# A minibinder for a Brevibacillus YtkA-like domain-containing protein

Target sequence: MHSQLVVVDNIEFSKEHKKHDIGQILHDITIPALPCVYTFQMFIALKELPDQATFELQLKIKDRNGKDVGISSPITMYHERKDEQSSEMETSLKMSTVLSLEGTYKAELYYDGEVITTHPVHVRLEQAS

Starting binder: NSITFPAVEEEKAEMRAKADENGQKWTETEEPFTVEPPDDSGIIKALVPTEDGGLMEITVLFR

Predicted structure:
Amino acid sequence: MHSQLVVVDNIEFSKEHKKHDIGQILHDITIPALPCVYTFQMFIALKELPDQATFELQLKIKDRNGKDVGISSPITMYHERKDEQSSEMETSLKMSTVLSLEGTYKAELYYDGEVITTHPVHVRLEQAS
Amino acid sequence: NSITFPAVEEEKAEMRAKADENGQKWTETEEPFTVEPPDDSGIIKALVPTEDGGLMEITVLFR
């Protein structure tokens, strides 16, 4: 099984093309003030999923001190491959959090209780000039 | 293909409305809320709780 997790500046789902349209991958963000509400937009891709099987996903976002600032409920996924499908899954989610610190945050993807992928984002306070 | 997540009664009205808006089947019991795609599309849209009491929007595509 292969996994990807990215934080992006914009994500929308296109029913017409049956896919997620993602903008730029974010490694840095600049915010106008602290504390602030920030909505993390995240894209997950899993490949080589087990067939006729369940698995659990959970998202956590941690601040520079390792404190959880966002935690999704665990989501149990049931996968059953149909016909010639590739056994892949795409997931987009938007999680609102309160940021109280500058520094490195991490989005963490958990699969069956184990972290399998992370995406660091550096949060900086906008400099008044 | 389906997704299942915990939900409290206060949240279920919005979860049902989101599922209905997308023509999806849903099942609720004392504990979990389950959403299935309406057909072979493999597309699920749902509202999933966060531990701070909010709801996050999720879109899942099974390929």

The site is mostly β-strand, and the binder pairs with it backbone to backbone. The binder's first strand joins target Thr76 and Tyr78, while its fifth runs along target Glu88 to Lys94. Binder side chains cover a nonpolar surface that includes target Ile75, Met77, Met89, Leu93 and Met95. Target Phe13, Lys15 and Lys18 form another patch.

All structures and binding changes here come from a model's assessment of each variant, not from experiment. Each candidate is compared with the working design, the best so far, and its swaps are dropped unless stated otherwise.

## Asparagine 1 to aspartate, glutamate 51 to aspartate, valine 60 to leucine

Computed binding goes down, and the binder cannot be placed reliably. Beforehand, Asn1 hydrogen-bonds to the backbone of target Glu80, Glu51 lies against target Ile71, and Val60 rests on target Met89 and Thr91. Leucine may suit that strand less well than β-branched valine, but any of the swaps could be responsible.

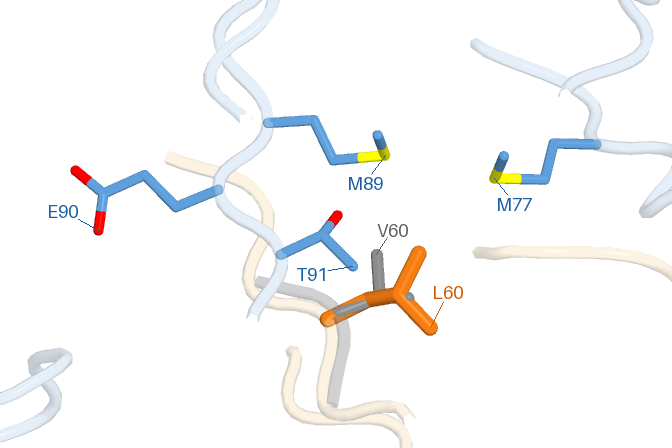
Valine 60 to leucine, with the old side chain gray, the new one orange, and target Met77, Met89, Glu90 and Thr91 blue. These views use one predicted model apiece and draw its polar contacts as dashes; some don't hold up in repeat predictions, and the text doesn't count them.

## Methionine 56 to arginine, valine 60 to methionine, leucine 61 to phenylalanine

The calculation strongly disfavors this candidate and settles on no dependable arrangement. All three swaps alter the fifth strand. Met56 covers target Ser72, Leu93 and Met95, so burying arginine's charge there is a plausible cost, though the other swaps may contribute.

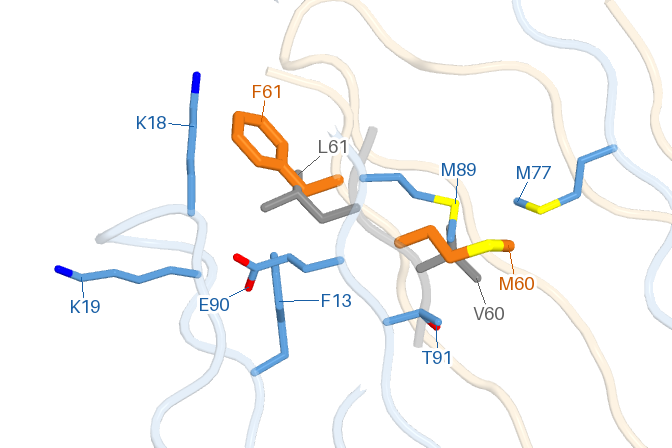
Leucine 61 to phenylalanine and valine 60 to methionine, near target Phe13, Lys18, Met89 and Thr91.

## Valine 48 to glutamate

The modelled interaction gets much weaker. Val48, in the fourth strand, sits against target Ile75, and with glutamate the binder's position becomes uncertain. This lone swap suggests that the nonpolar contact cannot accommodate a carboxylate, which is costly to strip of water.

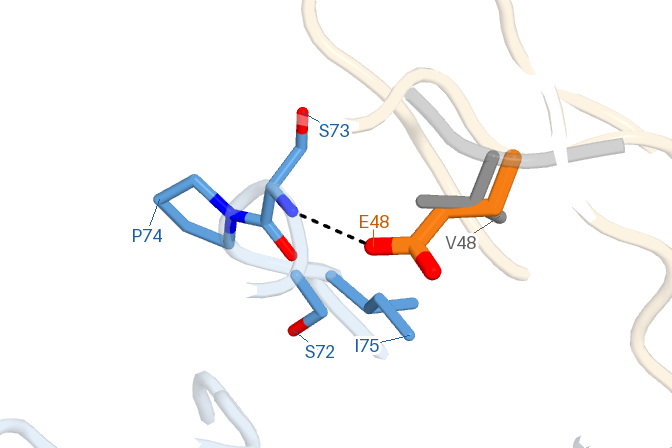
Valine 48 to glutamate, beside target Ser72 through Ile75.

## Lysine 45 to glutamate

Computed binding holds steady. Lys45 only grazes target Phe13, whereas glutamate forms a salt bridge with target Lys15, to which binder Asn22 also gains a hydrogen bond. Surface charge pairs compete with water, which may explain why the new contacts bring no clear gain.

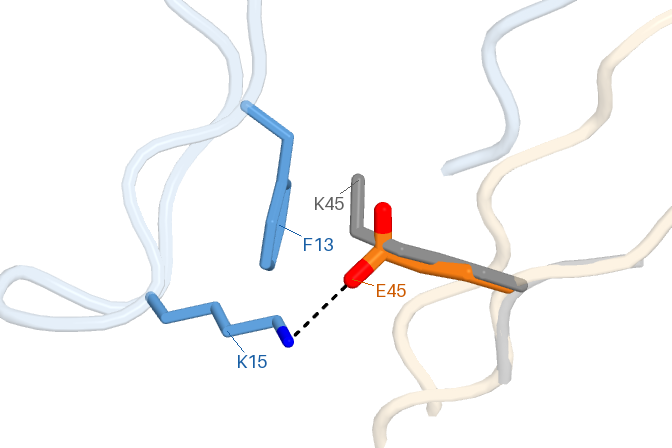
Lysine 45 to glutamate, with target Phe13 and Lys15.

## Threonine 50 to tyrosine, leucine 61 to arginine, arginine 63 to asparagine

These swaps are predicted to be harmful together, and no trustworthy complex emerges. In the working design, Thr50 touches target Met95, Leu61 lies over target Phe13, Lys18 and Glu90, and Arg63 forms a salt bridge with that glutamate. Disturbed packing and the loss of the bridge are both possible causes.

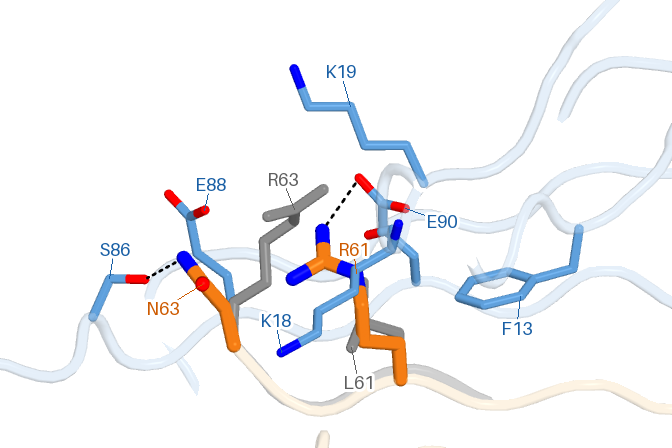
Leucine 61 to arginine and arginine 63 to asparagine, near target Phe13, Lys18, Glu88 and Glu90.

## Asparagine 1 to proline

The modelled interaction gets stronger, and Pro1 enters the working design. Proline gives up the hydrogen bond to target Glu80 and merely brushes target Tyr78. At the binder's other end, Phe62 gains contact with target Met77, and Arg63 trades a backbone bond with target Ser87 for one to His79. The benefit may therefore be indirect.

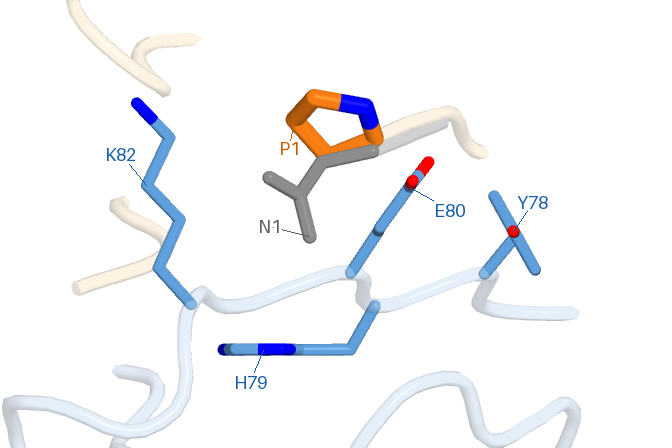
Asparagine 1 to proline, beside target Tyr78, His79, Glu80 and Lys82.

## Proline 32 to glutamate, proline 38 to alanine, lysine 45 to glutamate

Computed binding goes up sharply, and all three swaps are kept. Glu45 again pairs with target Lys15, while binder positions 32, in the third strand, and 38, in a loop, make no lasting target contact before or after. Glu45 alone changed little earlier, so the contacts do not explain the gain. Replacing the prolines might ease the binder's fold, but no swap can be singled out.

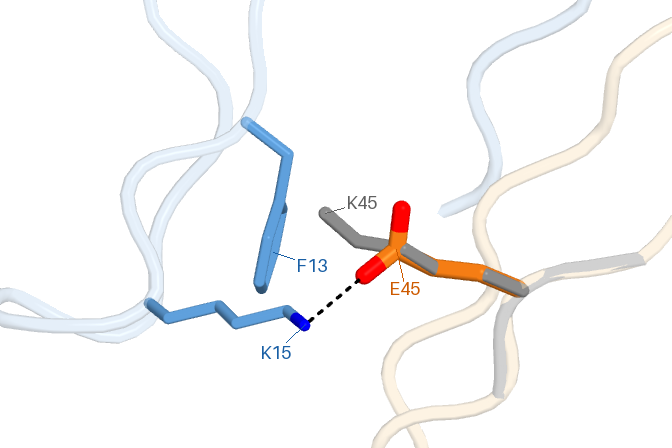
Lysine 45 to glutamate, near target Phe13 and Lys15.

## Methionine 15 to valine

This swap is computed to be neutral. Neither side chain engages the target from this position in the binder's helix. Elsewhere, the binder gains packing against target His20 and Lys94 but loses hydrogen bonds to His20 and His79.

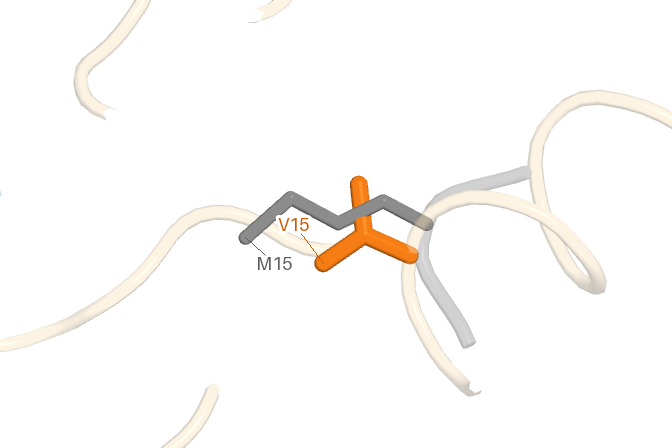
Methionine 15 to valine, with no target residue close enough to draw.

## Lysine 12 to arginine, methionine 15 to valine, lysine 18 to phenylalanine

The calculation shows no real preference. These binder helix positions have no persistent target contact in either version. Several hydrogen bonds disappear, including the one from binder Asn22 to target Lys15, suggesting that they are dispensable.

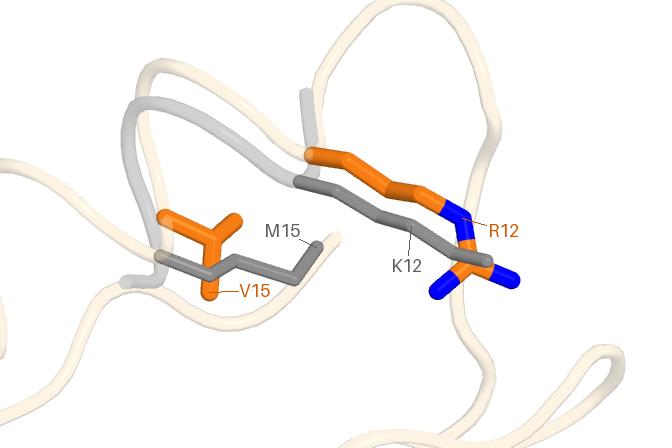
Lysine 12 to arginine and methionine 15 to valine, with no target residue near enough to show.

## Serine 2 to asparagine

Computed binding stays about level. Asparagine keeps serine's backbone pairing with target Tyr78 and adds packing against it. The main chain probably does most of the work here.

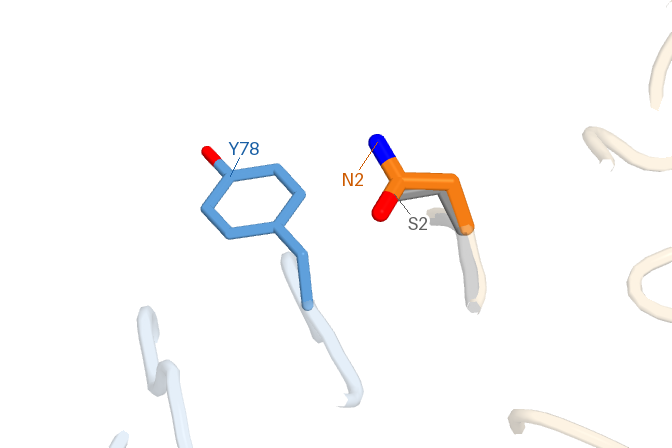
Serine 2 to asparagine, beside target Tyr78.

## Glutamate 45 to tryptophan

The swap is predicted to be harmless, without being helpful. The salt bridge to target Lys15 gives way to a large ring lying against target Phe13 and Lys15. Since lysine also performed like glutamate in a single swap, this position appears permissive.

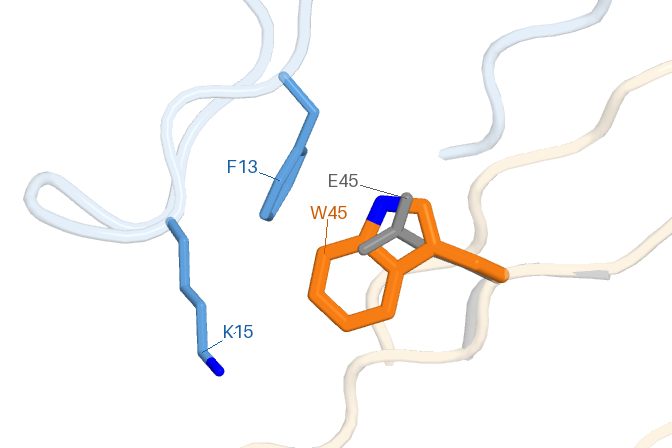
Glutamate 45 to tryptophan, with target Phe13 and Lys15.

## Proline 1 to lysine, serine 2 to aspartate, valine 48 to asparagine

Computed binding drops steeply, leaving no credible placement. Two swaps alter the end of the binder beside target Tyr78, and the third replaces the valine on target Ile75 with a polar group. That echoes glutamate at position 48, although the effects cannot be separated here.

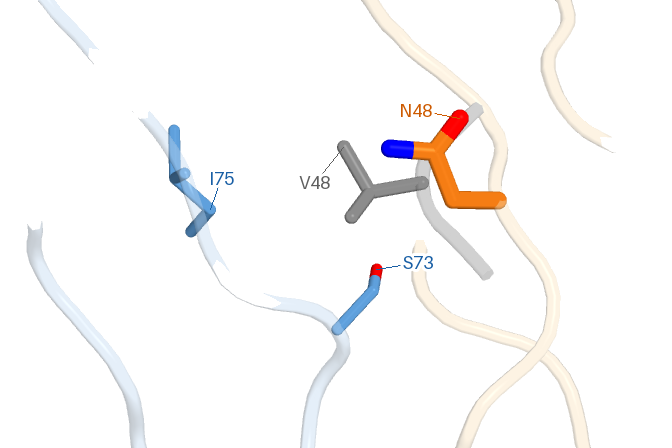
Valine 48 to asparagine, near target Ser73 and Ile75.

## Serine 2 to phenylalanine, isoleucine 3 to glutamine, phenylalanine 62 to tyrosine

This candidate is computed to be highly unfavorable, and its contacts are too uncertain to read. Ile3 ordinarily covers target Ile75 and Met77, while Phe62 meets target Met77, His79 and Met89. Both replacements add polar groups around the same methionine, a possible source of the loss.

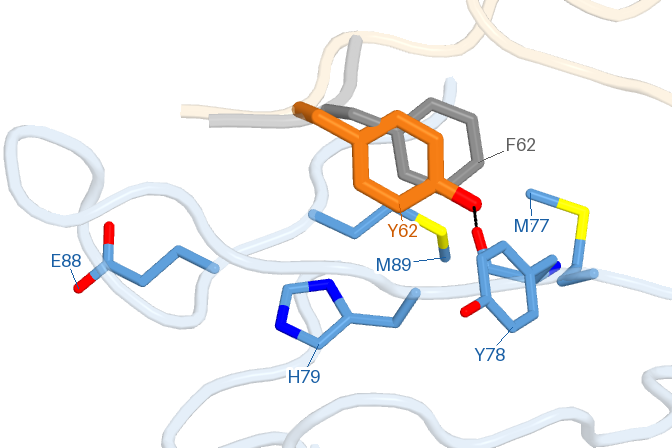
Phenylalanine 62 to tyrosine, among target Met77, His79 and Met89.

## Proline 1 to methionine, methionine 15 to valine, glutamate 57 to proline

The modelled interaction is essentially unchanged. Met1 only skims the target, and binder Phe62 loses touch with target Met77. Proline often disrupts strands because it lacks an amide hydrogen, yet Pro57 leans on target Lys94 and keeps the backbone bond to it, presumably through its carbonyl.

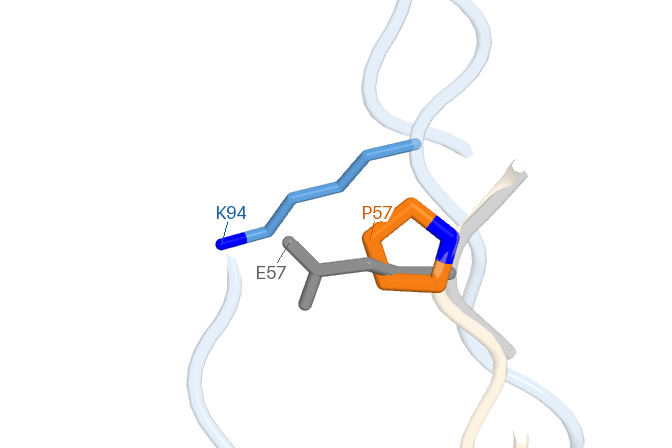
Glutamate 57 to proline, beside target Lys94.

## Phenylalanine 5 to methionine

Little changes in computed binding. Both side chains make only glancing contact with target Pro74 from the first strand, so the aromatic ring seems unnecessary.

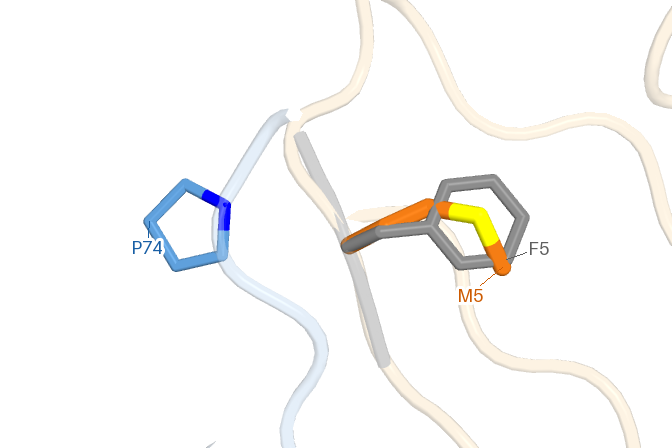
Phenylalanine 5 to methionine, near target Pro74.

## Glutamate 45 to aspartate

The calculation treats the two acids about equally. Aspartate is shorter but still forms the salt bridge with target Lys15, in keeping with a tolerant position.

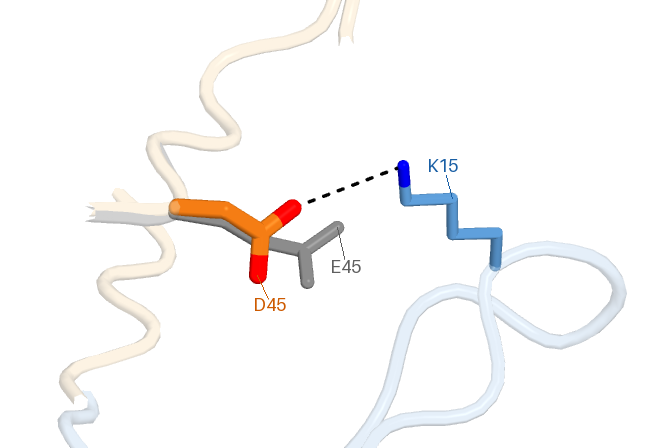
Glutamate 45 to aspartate, with target Lys15.

## Proline 1 to glutamate, phenylalanine 5 to leucine, methionine 56 to leucine

The modelled interaction becomes far weaker. Glu1 has no steady partner, and Leu56 retains target Leu93 and Met95 but loses Ser72. Binder position 5 moves from target Pro74 to Ser96, Thr97 and Val98, hinting at a rearrangement that cannot be assigned to one swap.

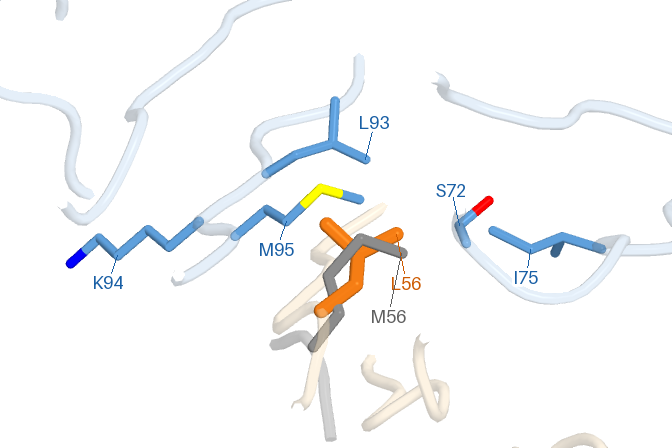
Methionine 56 to leucine, among target Ser72, Ile75, Leu93 and Met95.

## Glutamate 51 to leucine, glutamate 57 to tyrosine, leucine 61 to phenylalanine

Together these swaps are predicted to make little difference. All three preserve their backbone bonds. Leu51 adds packing against target Ser73 and Tyr57 against target Lys94, while Phe61 still covers target Phe13 and Lys18. Binder Ser41 and Ile43 lose their contacts with that lysine, perhaps offsetting the additions.

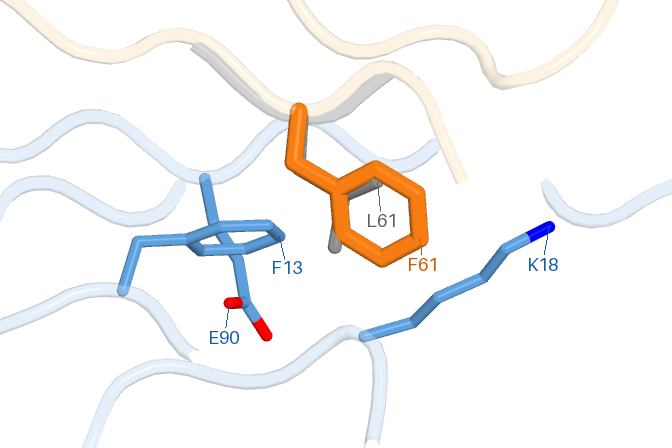
Leucine 61 to phenylalanine, with target Phe13, Lys18 and Glu90.

## Isoleucine 3 to tyrosine, phenylalanine 62 to glutamate, arginine 63 to tryptophan

This combination is heavily disfavored by the calculation. Tyr3 loses target Ile75, Glu62 loses target Met77, and Trp63 cannot form the salt bridge to target Glu90. New hydrogen bonds to target His79, Ser86 and Glu88 apparently fail to compensate.

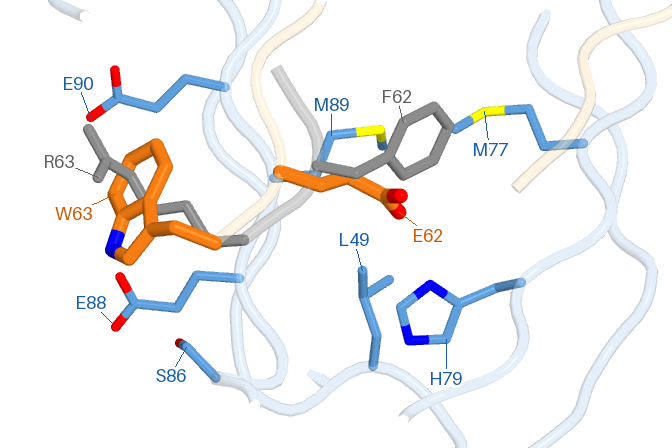
Arginine 63 to tryptophan and phenylalanine 62 to glutamate, near target Met77, His79, Glu88 and Glu90.

## The final design and what the target wants

The best design combines asparagine 1 to proline, proline 32 to glutamate, proline 38 to alanine and lysine 45 to glutamate. Its computed binding is far stronger than the starting binder's, and its interface is modelled with confidence.

Final binder: PSITFPAVEEEKAEMRAKADENGQKWTETEEEFTVEPADDSGIIEALVPTEDGGLMEITVLFR

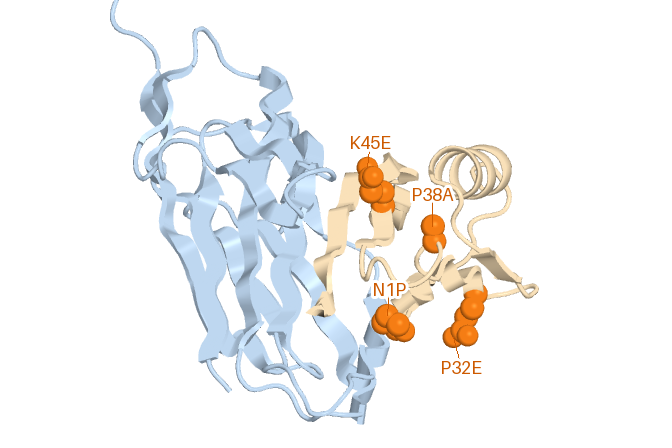
The final complex, with the target pale blue, the binder pale orange and the changed side chains as orange spheres.

The predictions favor a binder that pairs its first and fifth strands with the target and keeps nonpolar side chains over the target's nonpolar surface. Binder Ile3 and Val48 cover target Ile75, binder Met56 and Ile58 cover target Leu93, and binder Val60 and Phe62 cover target Met89. Leucine or phenylalanine at position 61 can lie on target Phe13, while Arg63 complements target Glu90.

Proline is favored over asparagine at position 1, and the swaps at 32, 38 and 45 are favored as a group. Positions 15, 45 and 57 tolerate the alternatives tried. The clearest thing to avoid is a negative charge at position 48. Combined swaps also caution, less directly, against polar replacements at 3, 48, 56 and 62, larger residues at 60, and removing Arg63.